# Designing a minibinder against a fungal peptidyl-prolyl isomerase, mutation by mutation

The target is a peptidyl-prolyl cis-trans isomerase from Basidiomycota, and the binder is a 92-residue minibinder.

Target sequence: MADPSKEWGVYFSRTHQRPYFRSSVTNESLWEAPPQLSREQIASLPGAELLTGGKPAPKVPSQSSEKISASHLLIKHRGSRRPSSWKESHVTRTTEEAYEILAGHYRELVPGSTGPSDEGASVPNPKPDRALFEQLALVHSDCSSHAQAGALGSFGRGAMQKPFEDAAFALQPGEMTSKIVSTDSGLHLIYRTA

Starting binder: GKYNYTVLAEEEQKGHTFKLVRDGKYFDILKDGELYMDLYDGPYKPSVERTDKGLALVVYAPYSDELIVIDLTPKVAEELKAANPERFDFLQ

Predicted complex (target, then binder):
Amino acid sequence: MADPSKEWGVYFSRTHQRPYFRSSVTNESLWEAPPQLSREQIASLPGAELLTGGKPAPKVPSQSSEKISASHLLIKHRGSRRPSSWKESHVTRTTEEAYEILAGHYRELVPGSTGPSDEGASVPNPKPDRALFEQLALVHSDCSSHAQAGALGSFGRGAMQKPFEDAAFALQPGEMTSKIVSTDSGLHLIYRTA
Amino acid sequence: GKYNYTVLAEEEQKGHTFKLVRDGKYFDILKDGELYMDLYDGPYKPSVERTDKGLALVVYAPYSDELIVIDLTPKVAEELKAANPERFDFLQ
């Protein structure tokens, strides 16, 4: 006799700040409960208390329920953690060359600008045309998300590298970063879509 | 011309075969033998998290809304940690 509580368990992803279900039989992982389980069966699963939020709060204090949606344009350089992309197997450009490439895209997005702002400057975030940002990301981004015009979907804090997260959450919808953001992956411009 | 990699972990999920592989000093996820996710490609921060079975790699692709959880042996978990201590979030 099959007992779903022996097959399914509830776990918590600290990176995504979400509970998830996993089968010990099939290894299937789901954000939502398996449709074959009743409400009573779900409540009896190992780890079910994680679904109600009755467990202790995460240790990271900024783990709010806030989510944003963003797109990005990534230019890799030879110092990137993995200097290869869908466009080229060996990225040889220097960080400085990558910066100038991305600054060129910035000037296209922000007509009349001399370029992205320096670190520490207090400059209002620009509001470029979304369609143009997406076109540049589709054609030029070194990230595989280029195929979705740079779209990263909806995400909360904890999901992204810290420099990217901080810059993205500082934006209002329709804004782009005024500075070039650096992560282990390379150099980014970030556009908040929602 | 063949993708040259070492398979570190493998799981069947949703009718697909997911593999954690090492290609030189890099780690990728393959879906049915094809590159599915380059763990160094975007701004994402993959994590190694504890489960009832030990440690697992937890990867989420928000644009496809796909959650992939791959159980790791202690040896593979140490390999990920040694190669990328700042990149992978090793949660308790």

Every structure here is a computed model, and every verdict on binding is read from those models; nothing was measured in a lab.

## The Met160 loop and the first strand

The first step is Tyr44→His. Tyr44 sits in a binder loop and packs against the target's Met160. The mutation is predicted to leave binding about where it was, so the starting design remains the parent. His44 still covers Met160 and also reaches the target's Leu152, but the neighbouring binder residue Asp41 loses its salt bridge with the target's Lys76. The gain and the loss may roughly cancel.

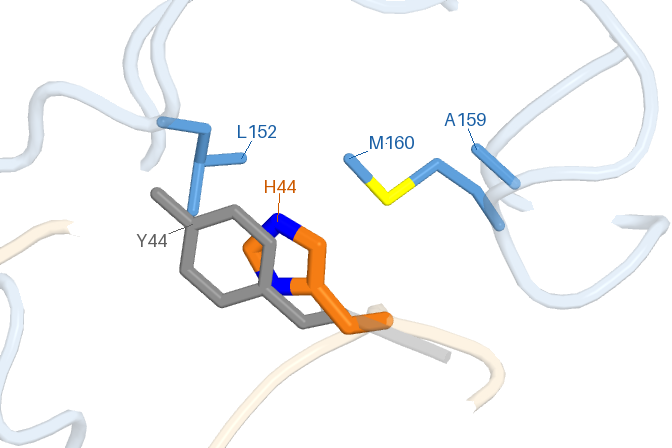
Tyr44→His on the binder, old side chain in gray and new one in orange, with the target's Leu152, Ala159 and Met160 in blue. The close-ups each come from a single predicted structure, whose polar contacts are dashed; a bond that most other predictions lack is treated as absent in the text.

Next comes Glu11→Met, on the binder's first strand. Glu11 forms a salt bridge with the target's Arg22 and packs on its Asn27. Again there is no real change in predicted binding, and the parent stays. Met11 only grazes Asn27, and the binder's Gln13 loses its own packing there. Methionine has no charge to offer Arg22, so the original salt bridge probably contributes little in this pose.

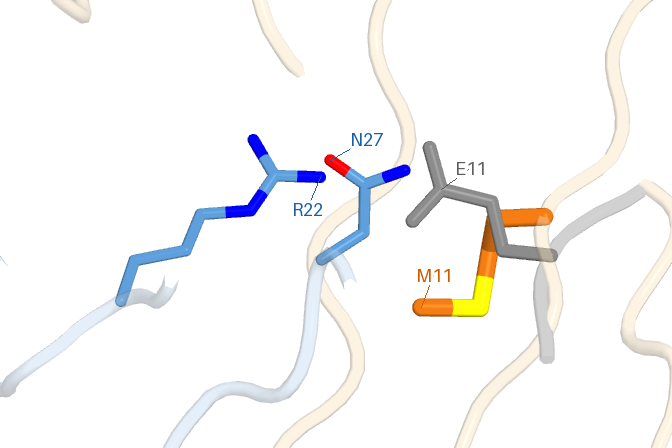
Glu11→Met, with the target's Arg22 and Asn27.

The third step combines Lys45→Gly + Lys53→Gln. Lys45 pairs backbone to backbone with the target's Ala159 and lays its side chain on Met160. Lys53, in another loop, sits near Arg22, a like charge. Together the mutations are predicted to impair binding, and the parent is kept. The model doesn't place either new residue reliably, so there are no new contacts to read. Glycine has no side chain to cover Met160, which may be part of the problem, but the pair can't be separated.

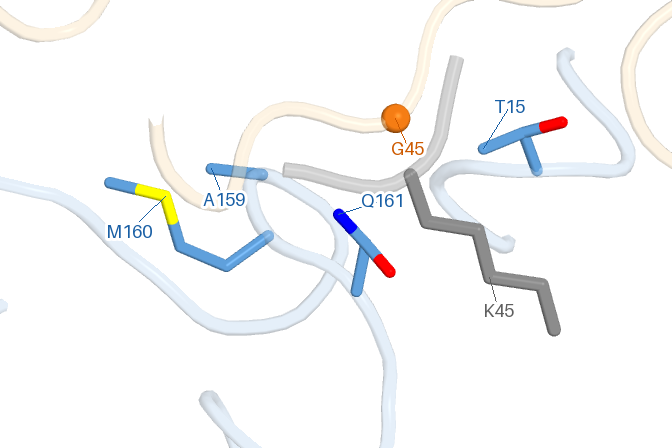
Lys45→Gly, with the target's Thr15, Ala159, Met160 and Gln161.

## The Pro43 pocket and its surroundings

Pro43→Ile + Val69→Thr is the next step. Pro43 is a loop residue that packs into a patch formed by the target's His72, Leu152, Met160 and Phe164, and its backbone pairs with that of Gln161. Val69, on a strand, packs on Tyr20, Arg22 and Ser29, with a backbone hydrogen bond to Arg22. The double mutant is expected to bind worse than the parent, which stays. Neither new residue has a trustworthy position. Isoleucine is still hydrophobic, so lost greasiness at 43 is not an obvious explanation; proline's particular shape may matter, or the fault may lie at 69.

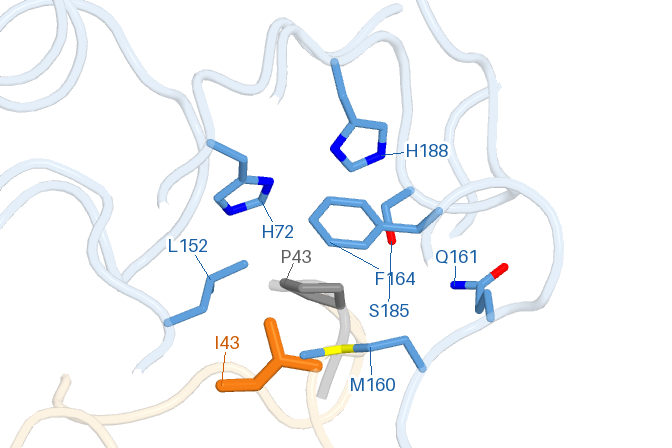
Pro43→Ile, with the target's His72, Leu152, Met160, Gln161, Phe164, Ser185 and His188.

Thr51→Ile is a single mutation in a loop where Thr51 makes only slight contact with the target's Tyr11 and Tyr20. It is predicted to impair binding, so the parent is unchanged. Ile51 actually packs more fully on Tyr11, though it no longer reaches Tyr20. The contacts don't explain the loss.

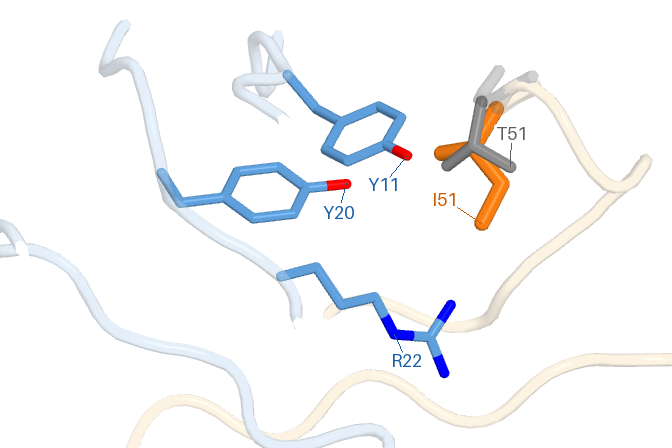
Thr51→Ile, with the target's Tyr11, Tyr20 and Arg22.

Now Asp28→Tyr + Pro43→Ile. Asp28, on the third strand, holds a salt bridge with the target's Arg82, while Pro43 fills the patch described above. Predicted binding drops, and the parent carries on. Both new side chains are poorly defined in the model. Tyrosine carries no negative charge for Arg82, a plausible cost, but the change at 43 could be just as responsible.

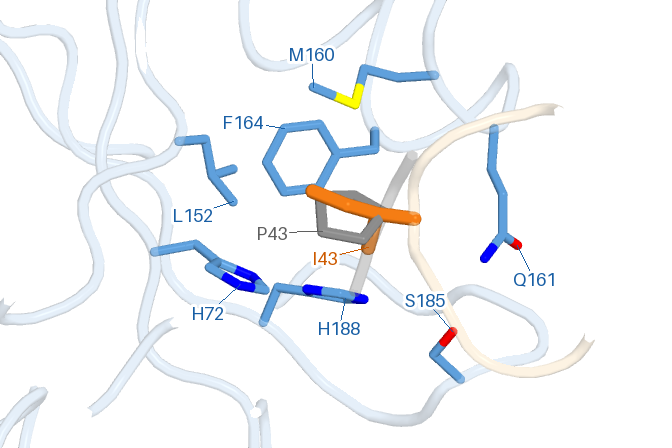
Pro43→Ile, here made alongside Asp28→Tyr, with the target's His72, Leu152, Met160, Gln161, Phe164, Ser185 and His188.

Gln13→Thr + Pro43→Ile follows. Gln13 is on the first strand, packing on the target's Asn27 and Glu28, and its side chain hydrogen-bonds to the backbone of Ser29. This pair is also modelled as a weaker binder than the parent, which stays in place. The new contacts can't be read with confidence. Threonine is shorter than glutamine and may not reach Ser29. Pro43→Ile has now appeared in several weaker combinations, which makes it suspect, yet it has never been tried alone.

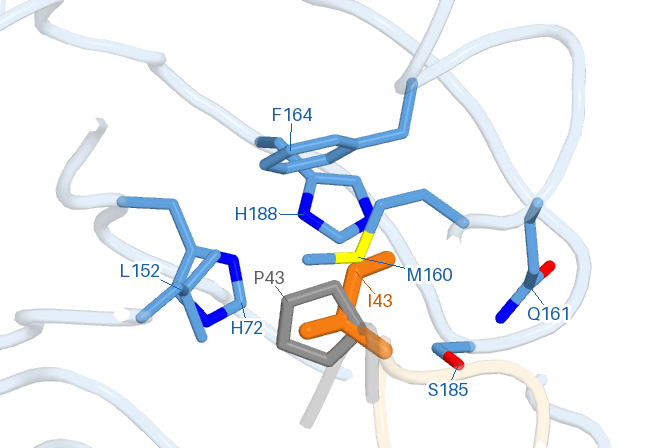
Pro43→Ile, here made alongside Gln13→Thr, with the target's His72, Leu152, Met160, Gln161, Phe164, Ser185 and His188.

## The first strand, the Phe155 side and the third strand

The next step is Gln13→Asp + Tyr63→Phe. Gln13 has the contacts just described, and Tyr63, in a loop, packs on the target's Gln148. The double mutant is predicted to improve binding and becomes the new parent. The whole binder shifts in the model. Phe63 packs on Ser145 as well as Gln148, Lys45 adds contact with Gln161, and Tyr60 now packs on Ala159. Asp13 has no steady partner in this model, and on the same strand Glu11 lets go of Arg22 and Asn27 while Lys14 leaves Glu28. The gain may come from the new pose as a whole; neither mutation can claim it.

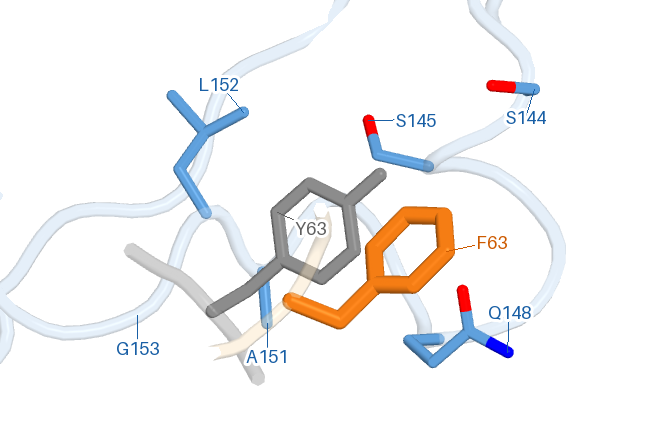
Tyr63→Phe, the old binder laid onto the new pose, with the target's Ser144, Ser145, Gln148, Ala151, Leu152 and Gly153.

From this parent, the step is Tyr26→Trp + Pro43→Val. Tyr26, on the third strand, packs on the target's Arg82, and Pro43 still occupies its hydrophobic patch. Binding is predicted to be badly impaired, so the parent holds. Neither new residue is placed reliably. Tryptophan is still aromatic and valine still hydrophobic, so a simple loss of chemical character doesn't account for the size of the drop.

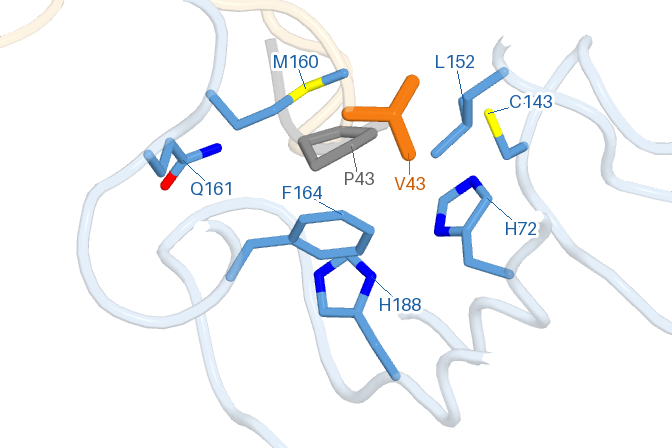
Pro43→Val, laid onto the earlier design's pose, with the target's His72, Cys143, Leu152, Met160, Gln161, Phe164 and His188.

## The C-terminal end and Tyr60

Asn84→Asp is a single mutation in the loop after the binder's helix, where Asn84 makes only slight contact with the target's Arg81. The modelled binding improves, and the mutant is the new parent. Asp84 forms a salt bridge with Arg81. Replacing a neutral side chain with a negative one beside an arginine is a likely reason, and since nothing else was mutated, the credit belongs here.

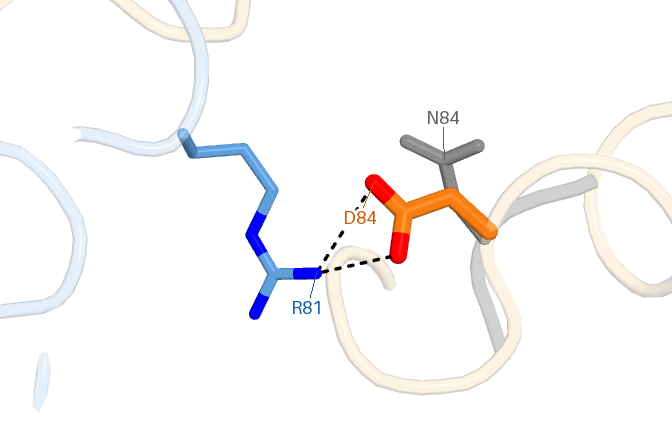
Asn84→Asp, with the target's Arg81.

The next mutation is Tyr60→Pro. In this parent, Tyr60 packs on the target's Phe155 and Ala159. Predicted binding is essentially unchanged, and the parent stays. Pro60 keeps Ala159 but loses Phe155. Elsewhere, the binder's Ser47 gains a hydrogen bond to Arg14, and Phe63 reaches Ala151. Those gains may offset the lost aromatic contact.

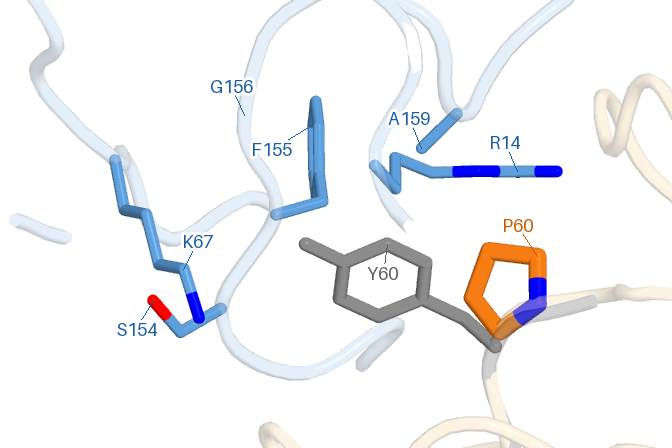
Tyr60→Pro, with the target's Arg14, Lys67, Ser154, Phe155, Gly156 and Ala159.

Tyr60→Pro + Lys75→Glu repeats that mutation and adds one on the helix, where Lys75 has no steady contact with the target. The result is again level with the parent, which is retained. Pro60 behaves as before, and Glu75 touches nothing steadily either. Phe63 swaps Ser145 for Ala151, Asp65 gains a backbone hydrogen bond to Lys67, and Tyr44 loses Leu152. With no partner nearby, the charge reversal at 75 probably has little to act on.

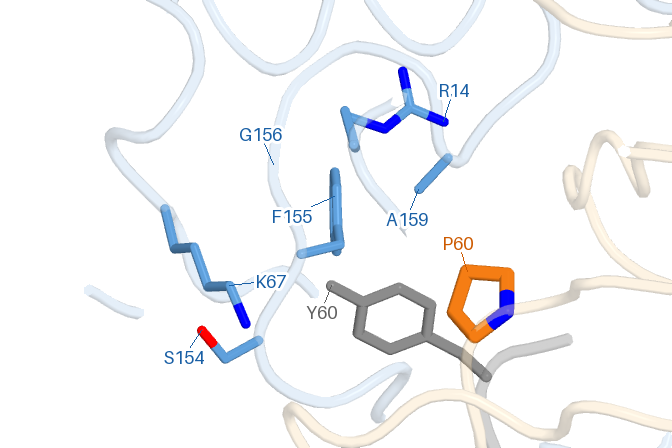
Tyr60→Pro, here made alongside Lys75→Glu, with the target's Arg14, Lys67, Ser154, Phe155, Gly156 and Ala159.

At the binder's far end, the step is Arg87→Lys + Leu91→Pro. Arg87 just grazes the target's Gln161, and Leu91 has no steady contact. Together they are predicted to improve binding, giving a new parent. The pose shifts again. Lys87 forms a salt bridge with Asp184, Asp71 forms one with Arg14, Tyr60 hydrogen-bonds to the backbone of Ser154, and Tyr44's backbone bonds to Gln161. In exchange, Asp41 loses its packing on Ser144, Tyr44 leaves Leu152, and Phe63 leaves Ser145. Pro91 still touches nothing steadily. Arginine is positive too, so charge alone doesn't explain the new bridge; the shifted pose may. The two mutations remain unseparated.

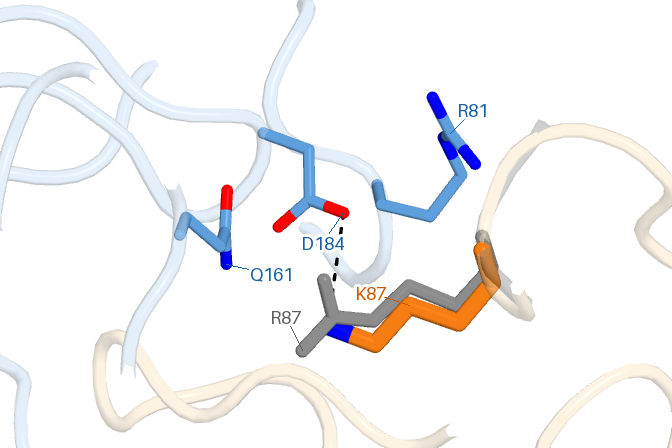
Arg87→Lys, the old binder laid onto the new pose, with the target's Arg81, Gln161 and Asp184.

## The Arg81–Arg82 side and the first strand again

Tyr40→Asp + Leu67→Ile comes next. Tyr40 packs across the target's Arg81 and Arg82, and its backbone hydrogen-bonds to Ser185. Leu67 pairs backbone to backbone with Thr15 and packs on Val60. Predicted binding falls sharply, and the parent stays. Asp40 does gain a salt bridge with Arg81 and still packs on both arginines, but the Ser185 bond disappears. Ile67 only skims Pro61 and Gln63. In the shifted pose, Lys87 loses Asp184 and ends up near Arg81, a like charge, while Tyr44 loses its bond to Gln161. One new salt bridge apparently doesn't repay those losses.

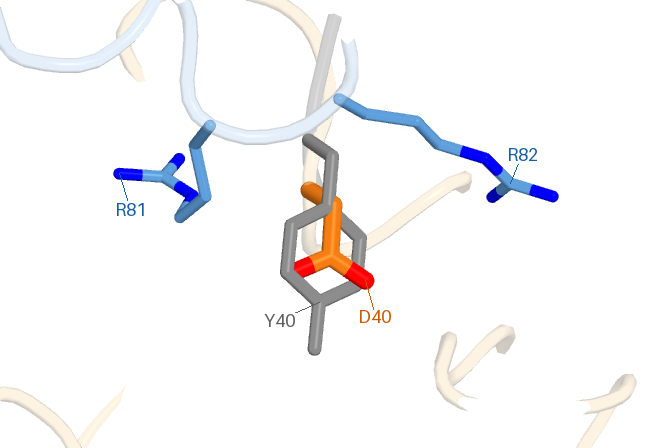
Tyr40→Asp, the old binder laid onto the new pose, with the target's Arg81 and Arg82.

The step after that is Asp13→Gln + Tyr40→Asp. In the current parent, Asp13 is well engaged: its side chain hydrogen-bonds to the target's Ser13 and to the backbone of Arg14 and Thr15, and it packs on Ser13 and Thr15. Tyr40 is as described above. This pair, too, is predicted to bind far worse, and the parent survives. Gln13 bonds to Ser29 instead. Asp40 packs on both arginines but forms no salt bridge this time, and the Ser185 bond is lost again. Glu11 moves from Arg14 back to Arg22 and Asn27, and the hydrogen bonds from Asp41 to Ser144 and from Tyr44 to Gln161 vanish. Losing Asp13's bonds is a likely contributor, though Tyr40's share is unknown.

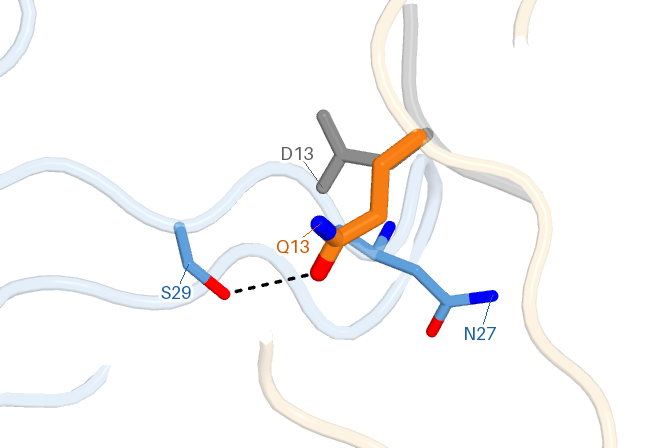
Asp13→Gln, the old binder laid onto the new pose, with the target's Asn27 and Ser29.

Then Asp13→His + Lys45→Phe. Asp13 has the bonds just listed, and Lys45 pairs with Ala159 through its backbone while packing on Met160 and Gln161. The pair is predicted to impair binding severely, so the parent is not replaced. His13 merely skims Asn27, Glu28 and Ser29. Phe45 packs on Thr15 and Met160, but the backbone pairing with Ala159 is gone. Glu11 again returns to Arg22 and Asn27, Asp41 loses its hydrogen bond to Ser144, and Glu49 loses Pro61. An aromatic on Met160 seems unable to make up for all this.

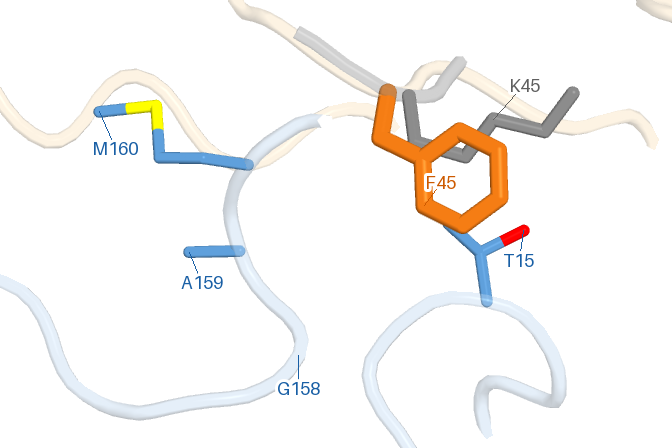
Lys45→Phe, the old binder laid onto the new pose, with the target's Thr15, Gly158, Ala159 and Met160.

The overall best is therefore the parent from the Arg87→Lys + Leu91→Pro step. It carries Gln13→Asp, Tyr63→Phe, Asn84→Asp, Arg87→Lys and Leu91→Pro, and its predicted binding is far better than the starting design's.

Final binder: GKYNYTVLAEEEDKGHTFKLVRDGKYFDILKDGELYMDLYDGPYKPSVERTDKGLALVVYAPFSDELIVIDLTPKVAEELKAADPEKFDFPQ

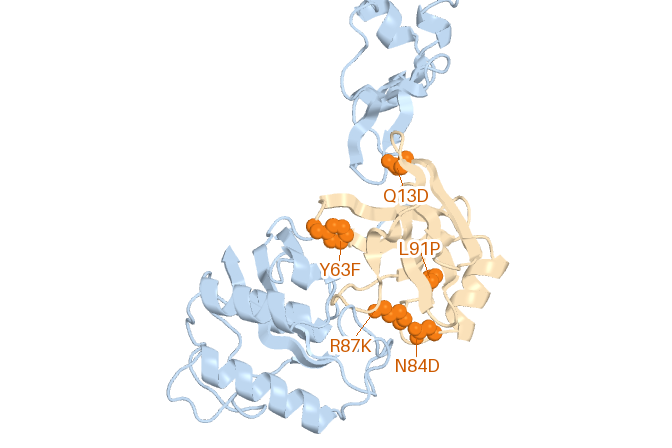
The whole final complex, target in pale blue and binder in pale orange, with the side chains that differ from the start as orange spheres.

## What this target wants from a binder

The predictions favor acidic side chains facing the target's arginines. Asp84 against Arg81 is the clearest case, because it was tested alone. Asp23, Asp28 and Asp38 surround Arg82, while Glu11 and Asp71 meet Arg14. An acid is not welcome everywhere, though: position 40 seems to want its tyrosine, since both combinations with Asp40 fare far worse.

The patch around Leu152, Met160 and Phe164 favors Pro43. Every combination replacing it with isoleucine or valine is weaker, though always with a second mutation present. Next to it, Lys45 is best left alone, with the same caution.

In the final pose, position 13 favors a short acid that bonds around Ser13 to Thr15; glutamine and histidine both accompany large losses. Lys87 suits Asp184, although its benefit is tied to Leu91→Pro. Position 60 tolerates proline, and position 51 is better kept as threonine than made isoleucine. Above all, judge a new contact by what the rest of the interface gives up for it.